# Fitting an antibody to a polar helical surface of an OsmC-like protein

A helical surface rich in serine, glutamine, asparagine and lysine poses an awkward problem for a binder. Water already satisfies its polar groups, so burying them pays only if they find new partners, and the nonpolar surface around a methionine and a valine is modest. Here that surface belonged to an OsmC-like protein from Agaricomycetes, and the binder was an antibody Fv.

Target sequence: MTLENHKYTAHATARGQGRNGEVKSNDDEGLTLRLAMPQSLGGEGDGQNPEKLFAMGYAACLLSAIQMVSNQFGKTSEAKNAVVHTQVHLGKPKDADGFALEVEIQVEGVDQELIDAGHKACPYSRALAHGAVVKVTKKD

Starting Fv: VH: QVQLVQSGAEVKKPGSSVKVSCKASGGTLSPYNVSWVRQAPGQGLEWMGGILVLFDLPNYAQKFQGRVTITADESTSTAYMELSSLRSEDTAVYYCARGILKGWFAIGFDIWGQGTMVTVSS VL: DIQMTQSPSTLSASVGDRVTITCRASQSIDDDLAWYQQKPGKAPKLLIYKASTLQSGVPSRFSGSGSGTEFTLTISSLQPDDFATYYCQQYYNSPYTFGGGTKVEIK

Predicted structure:
Amino acid sequence: MTLENHKYTAHATARGQGRNGEVKSNDDEGLTLRLAMPQSLGGEGDGQNPEKLFAMGYAACLLSAIQMVSNQFGKTSEAKNAVVHTQVHLGKPKDADGFALEVEIQVEGVDQELIDAGHKACPYSRALAHGAVVKVTKKD
Amino acid sequence: QVQLVQSGAEVKKPGSSVKVSCKASGGTLSPYNVSWVRQAPGQGLEWMGGILVLFDLPNYAQKFQGRVTITADESTSTAYMELSSLRSEDTAVYYCARGILKGWFAIGFDIWGQGTMVTVSS
Amino acid sequence: DIQMTQSPSTLSASVGDRVTITCRASQSIDDDLAWYQQKPGKAPKLLIYKASTLQSGVPSRFSGSGSGTEFTLTISSLQPDDFATYYCQQYYNSPYTFGGGTKVEIK
């Protein structure tokens, strides 16, 4: 999907090597997280990783989308108490080299109609289903 | 210091439509809900619907579904309410109101327009 | 839809009186309730939100209480500026309905 305009932009930087890497938000209320490989992949398991961050971002985004559309269904009271559970799986794809992701999501506190509407409106769901514009260039 | 300024009074015939504007001055509408509330002469307040301005996402009370259209133009900080198929029962003062948001939920209307009288008569 | 019932519909009082207005919801709305003041020919003015939180710039003689289905607006010592009509509104679930209003008149 292509955007008409940018309503909000978050900035992040990742640096460092191996078990001592970090990721941080470059904004005023910035977040800094130490990275470590999970034990199942041979790491210390004592830090954060891209799959956790993606799962957290997706859970927050989908919850927000469900709540946003709940007005149109007269279900704002239920949506205020909804809980989104995400599982992000990292594994080897059958038809390609390297690694890929799969996602499972369960939602408490609202019916399937509202879940489906929130899923359709969610930017993460849209990016996964239809793609997003990604530009990757060298920074001098 | 934010004010909502509405368009002027209208006199309409039954079966026609009216479009009322609501412009923010001294601020913007984008991070807010803008709702429309009407009040018939000598009567109470009735919520008609609203819009999440940032995403152009309206919602309507079922009573008005199919007759009301609520829109917003971020570039001009103006919201609009259009009511079609007018009847004499639609004679009222129409207010726009800014809703403070917690998440995507309005928690009260802290700024109101001055109101627009719409009279529907033959 | 959630129905909001205000009582009384009209109230006569003197300057200095303690005034109490009641609002009842047809189902629990937790504390998702606002109170507004409206004078003739004017737009409503927000007084209280979340049942008991005073809006900035509103005099402290106004207070709100309640949760669930029963809510109260109290004016501790009525002033001449307080003769008006008062409305409650729930924002627990859309559509966001108002009570029928309570007109406070000079005795």

All structures and outcomes were computed rather than measured, so every effect on binding should be read as a prediction. Numbering is sequential along each chain and follows no antibody scheme.

## Light-chain Y96R

Light-chain Y96, in CDR-L3, hydrogen-bonded to target N71 in the starting model. The arginine variant underperformed in silico and was dropped. It could not be placed reliably on the target, so any explanation is tentative, but a flexible, charged side chain may have been a poor substitute for a rigid ring beside a neutral amide.

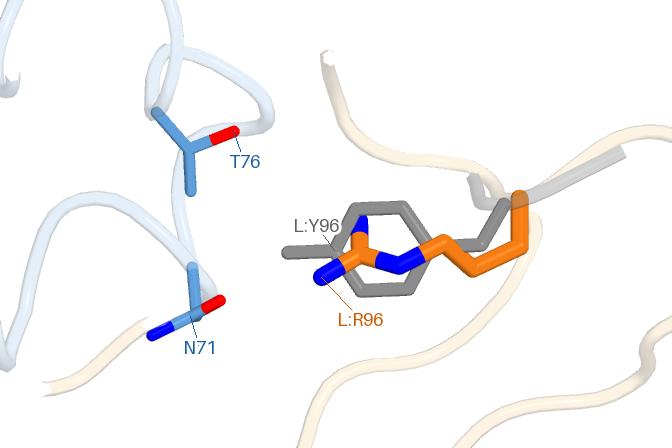
Light-chain Y96R beside target N71 and T76, with the old side chain in gray, the new one in orange and target residues in blue. These views use one predicted model apiece and draw its polar contacts as dashes; the description keeps to bonds found in a majority of the models.

## Light-chain S94T

In the same loop, light-chain S94 hydrogen-bonded to the backbone of target N71, while its own backbone bonded to target T76. Threonine here was predicted to stabilize the complex and entered the parent sequence.

The bond to T76 persisted, but the model lost the bonds from light-chain positions 94 and 96 to target N71, along with the packing of heavy-chain L54 and F55 against target K7 and M68, respectively. The contacts therefore did not explain the gain. Threonine's branched side chain may have steadied the loop.

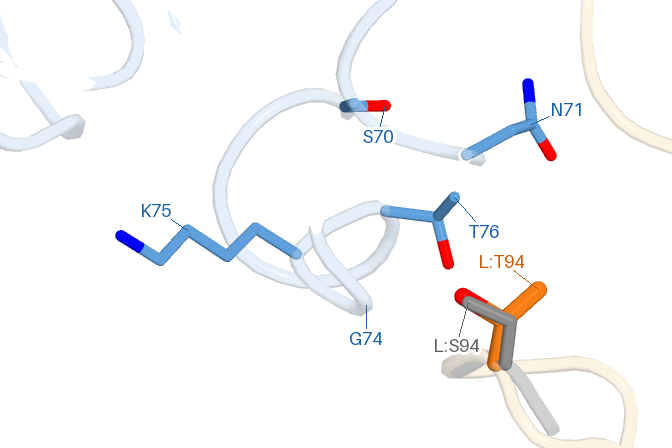
Light-chain S94T with target S70, N71, G74, K75 and T76.

## Light-chain Y92H and N93H

Both of these CDR-L3 residues lay against target S77. Light-chain Y92 used its backbone to bond to target T76, S77 and K80, while light-chain N93 bonded to the backbone of target G74, T76 and S77 and to the latter two side chains. With histidine at both positions, the variant was far inferior by the score and was discarded.

No dependable pose emerged. An imidazole probably could not reproduce the asparagine's bonding geometry, although neither mutation was tested alone.

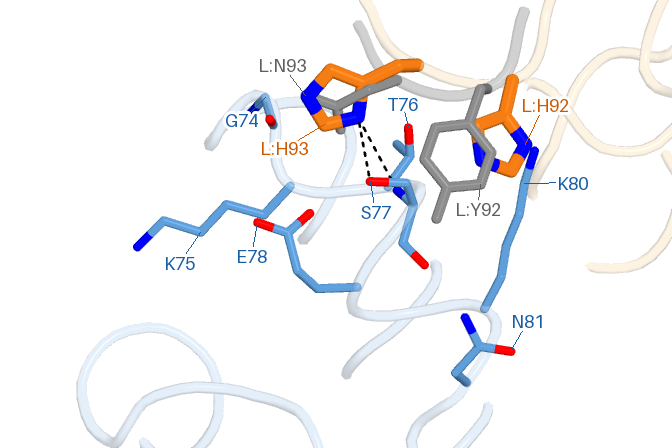
Light-chain Y92H and N93H with target residues including G74, T76, S77 and K80.

## Heavy-chain F55Y and L57Y

In CDR-H2, heavy-chain F55 only grazed target M68, whereas heavy-chain L57 rested on target M68 and Q72. The double tyrosine variant outperformed the parent sequence in silico, and both mutations were carried forward.

Y55 remained peripheral, but Y57 covered target V69 as well as M68 and Q72. Target Q72 also gained hydrogen bonds from the heavy-chain framework, through Q65 and the backbone of Y60. The broader ring plausibly suited the methionine–valine patch, though this variant alone could not apportion the credit.

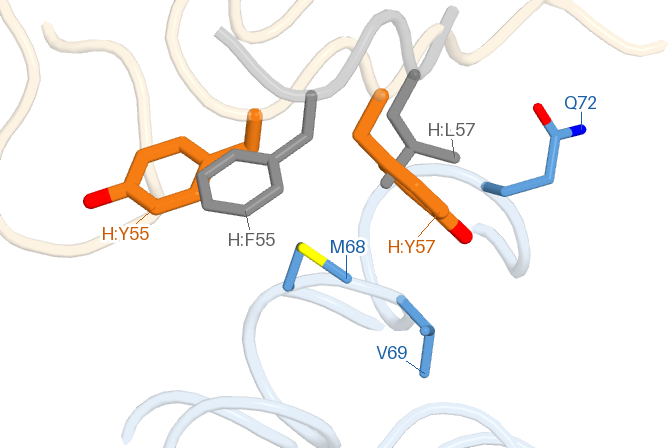
Heavy-chain F55Y and L57Y with target M68, V69 and Q72.

## Heavy-chain G108A

Heavy-chain G108, in CDR-H3, made no persistent contact with the target. Alanine left the variant about level by the score and was not adopted at this stage. It too stayed clear of the target, and the backbone bond from light-chain Y92 to target T76 disappeared at no evident cost. The loop apparently had room for a methyl group.

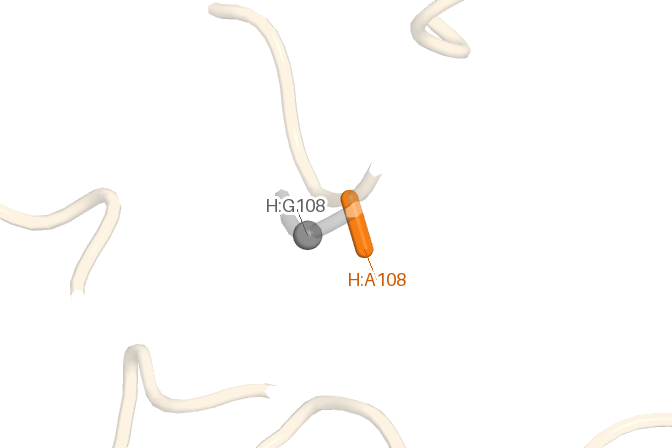
Heavy-chain G108A, with no target residue near enough to draw.

## Light-chain T94H

In the current parent model, light-chain T94 leaned on target N71, bonded to that residue's backbone and retained its own backbone bond to target T76. Histidine was predicted to destabilize the complex severely, so threonine stayed. The variant's placement was uncertain, but the ring was probably too bulky so close to the target's main chain.

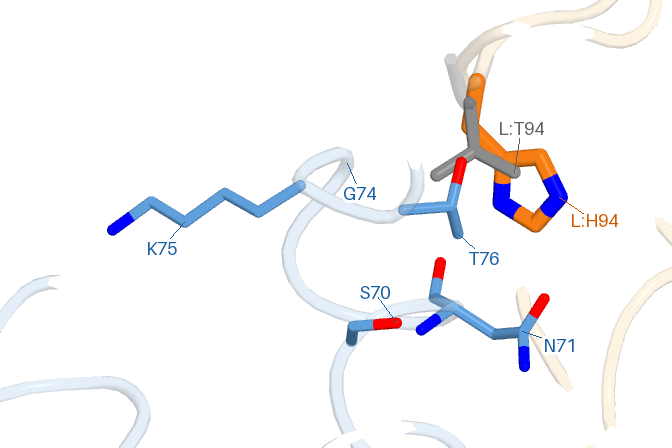
Light-chain T94H with target S70, N71, G74, K75 and T76.

## Heavy-chain Y57Q

Heavy-chain Y57 lay across target M68, V69 and Q72. Exchanged for glutamine, it gave a variant that underperformed by a wide margin in silico and was set aside. The model settled on no trustworthy arrangement. Glutamine can hydrogen-bond but lacks a broad nonpolar face, which was probably what this patch needed.

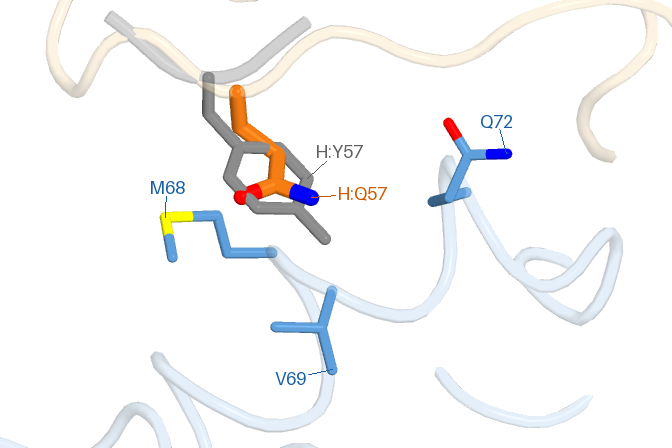
Heavy-chain Y57Q, laid onto the earlier design's pose, with target M68, V69 and Q72.

## Light-chain Y91H

Light-chain Y91, in CDR-L3, reached target K80 through a backbone hydrogen bond. The histidine variant performed about as well as the parent sequence in silico, and tyrosine was retained.

The bond survived, as one might expect of a main-chain contact. Target Q72 traded its bonds with heavy-chain Y60 and Q65 for bonds with heavy-chain Y57 and the P58 backbone, and heavy-chain Y55 settled against target M68. These shifts may have roughly cancelled.

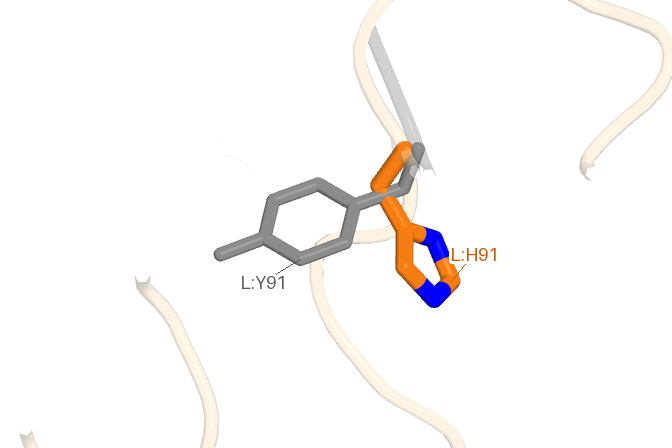
Light-chain Y91H, with no target residue close enough to be shown.

## Heavy-chain Y57F and light-chain T94M

This variant removed the hydroxyl from heavy-chain Y57, which covered target M68, V69 and Q72, and put methionine in place of light-chain T94, which engaged target N71 and T76. It was far inferior by the score and was not kept.

Its contacts could not be read with confidence. Given the histidine result, crowding at light-chain 94 was a reasonable suspect, but the missing tyrosine hydroxyl could also have mattered.

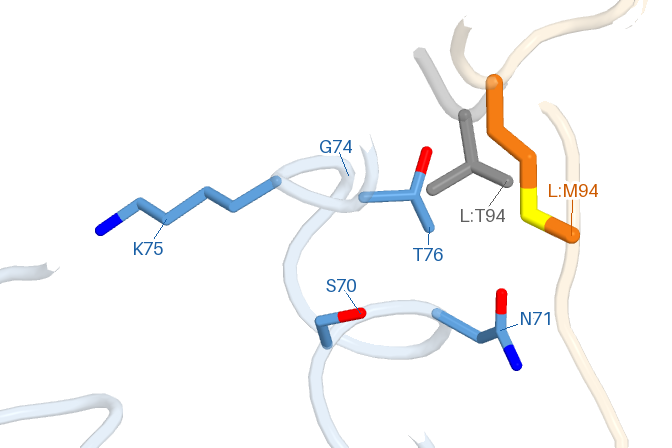
Light-chain T94M with target S70, N71, G74, K75 and T76.

## Heavy-chain Y57W

Tryptophan enlarged the ring with which heavy-chain Y57 met target M68, V69 and Q72. The mutation was predicted to destabilize the complex and was rejected. The indole still covered M68 and V69, and heavy-chain Y55 now touched M68, but position 57 no longer packed against Q72. Shape seemed to count for more than aromatic area.

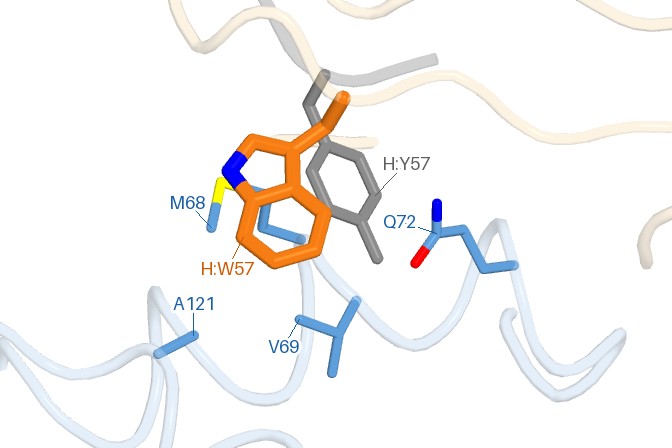
Heavy-chain Y57W with target M68, V69, Q72 and A121.

## Heavy-chain Y57L

Here heavy-chain Y57, spanning target M68, V69 and Q72, reverted to leucine while heavy-chain Y55 remained. The reversion underperformed in silico, leaving the parent sequence unchanged.

Leucine reached M68 and Q72 but missed V69, and the bonds from heavy-chain Y60 and Q65 to Q72 vanished. This isolated a benefit of tyrosine at 57, probably arising from wider coverage and better seating of the adjacent framework.

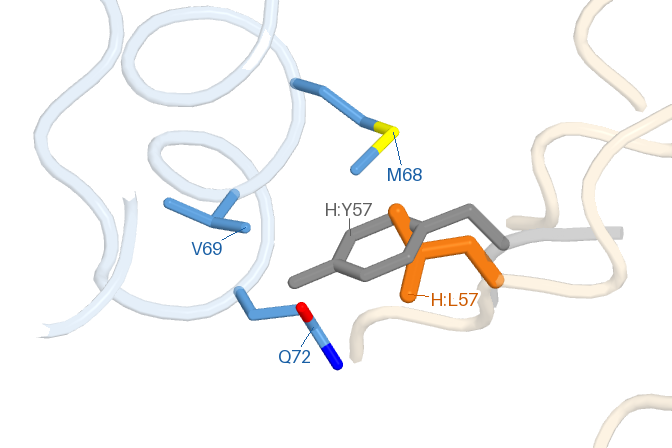
Heavy-chain Y57L with target M68, V69 and Q72.

## Heavy-chain Y57N and F105W

Asparagine replaced heavy-chain Y57 over target M68, V69 and Q72, and tryptophan replaced heavy-chain F105, a CDR-H3 residue nestled among target Q67, T76, A79 and K80. Together they were predicted to destabilize the complex greatly, and neither was kept.

W105 preserved the packing and added a hydrogen bond to target S70, whereas N57 touched only M68. The framework bonds to target Q72 were lost, as was a bond from light-chain N93 to target S77. The shrunken contact at 57 was the likelier cause, but the tryptophan's own effect remained unknown.

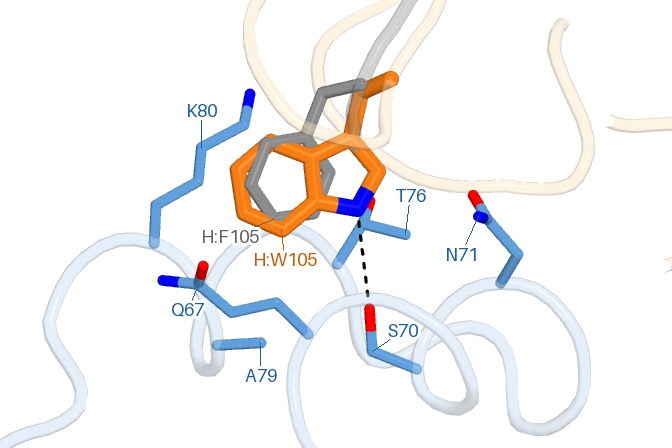
Heavy-chain F105W with target Q67, S70, N71, T76, A79 and K80.

## Heavy-chain W104Y and G108A

Heavy-chain W104, in CDR-H3, packed against target S64, Q67 and M68, bonded to the side chain and backbone of S64, and used its own backbone to bond to target N71. Heavy-chain G108 had no lasting target contact. With tyrosine at 104 and alanine at 108, the variant was superior by the score and became the parent sequence.

Y104 kept those contacts except the bond to the S64 backbone, and A108 stayed off the target. Heavy-chain Y55 gained packing against target M68, while light-chain Y92 lost its backbone bond to target T76. Because G108A alone had been neutral, a better fit of the smaller ring was the likely explanation, though the mutations may have cooperated.

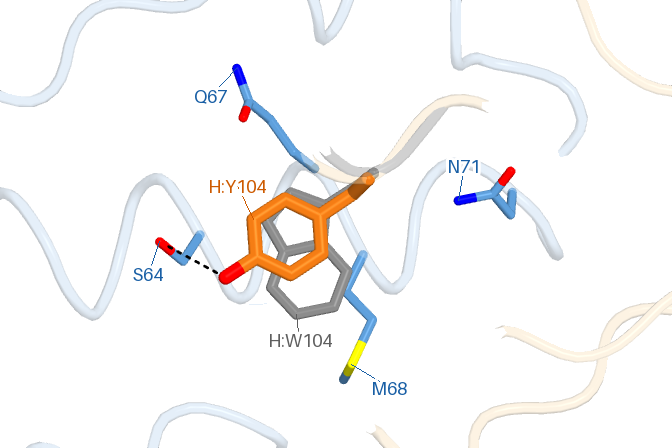
Heavy-chain W104Y with target S64, Q67, M68 and N71.

## Heavy-chain A106V

Heavy-chain A106 followed the aromatic pair in CDR-H3 without consistently touching the target. The valine variant outperformed the parent sequence in silico and replaced it. Valine made no steady contact either, so the interface offered no direct explanation. It may have braced the loop from within the antibody.

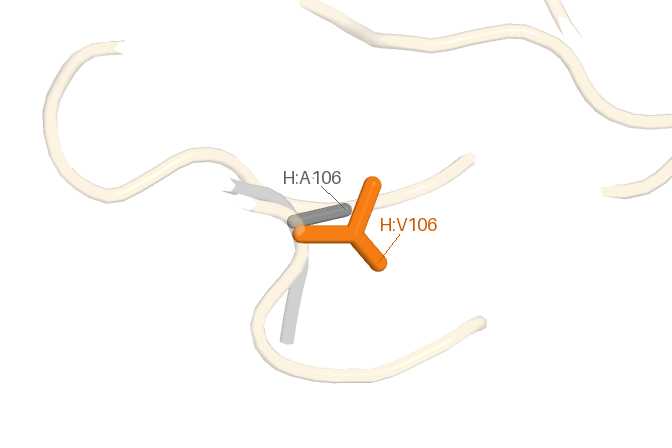
Heavy-chain A106V, with no target residue within drawing range.

## Heavy-chain F105L and light-chain N93R

Heavy-chain F105 sat among target Q67, T76, A79 and K80, and light-chain N93 hydrogen-bonded to target G74, T76 and S77. Changing them to leucine and arginine, respectively, gave a variant far inferior by the score, and it was dropped.

Leucine reached only T76 and K80. Arginine kept the G74 bond and the packing against S77 and formed a salt bridge with target E78, but gave up the bonds to T76 and S77. Heavy-chain Y104 lost its bond to target S64, although light-chain Y92 regained its bond to T76. The new charge pair apparently could not repay these losses, and the blame could not be divided between the mutations.

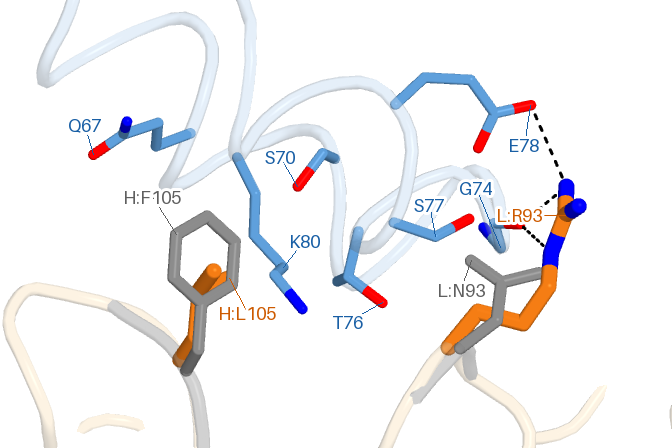
Heavy-chain F105L and light-chain N93R with target residues including Q67, G74, T76, S77, E78 and K80.

## The resulting design

The best design combined light-chain S94T with heavy-chain F55Y, L57Y, W104Y, A106V and G108A. It far outperformed the starting Fv in silico, and its interface was modelled with confidence.

Final Fv: VH: QVQLVQSGAEVKKPGSSVKVSCKASGGTLSPYNVSWVRQAPGQGLEWMGGILVLYDYPNYAQKFQGRVTITADESTSTAYMELSSLRSEDTAVYYCARGILKGYFVIAFDIWGQGTMVTVSS VL: DIQMTQSPSTLSASVGDRVTITCRASQSIDDDLAWYQQKPGKAPKLLIYKASTLQSGVPSRFSGSGSGTEFTLTISSLQPDDFATYYCQQYYNTPYTFGGGTKVEIK

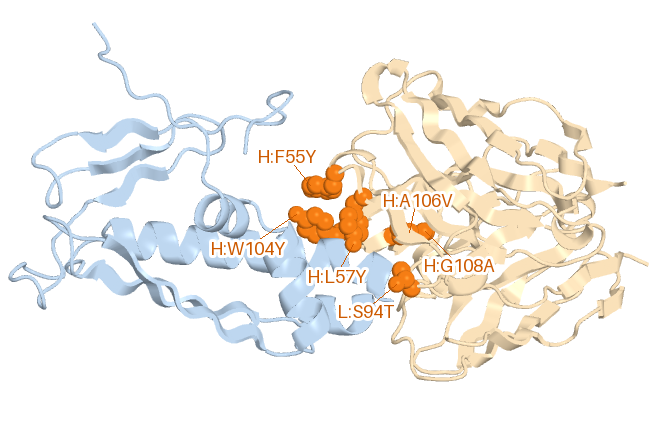
The whole final complex, with the target in pale blue, the binder in pale orange and the side chains that differ from the start as orange spheres.

## What this target wants from a binder

On the heavy chain, the predictions favored aromatic rings of moderate size. Tyrosine at 57 spanned target M68, V69 and Q72, and tyrosine at 104 combined packing with a hydrogen bond to target S64. Phenylalanine at 105 covered target Q67, T76, A79 and K80, although it was never varied alone. Valine at heavy-chain 106 helped without steady target contact.

On the light chain, they favored compact polar residues against the target's backbone, namely asparagine at 93 and threonine at 94. Salt bridges from light-chain D32 to target K80 and from heavy-chain E74 to target K7 appeared in both the starting and final models but were not probed.

The predictions argued against glutamine, leucine or tryptophan at heavy-chain 57, histidine at light-chain 94 and arginine at light-chain 96. Larger residues at light-chain 93 also looked unpromising, though that evidence came only from paired mutations.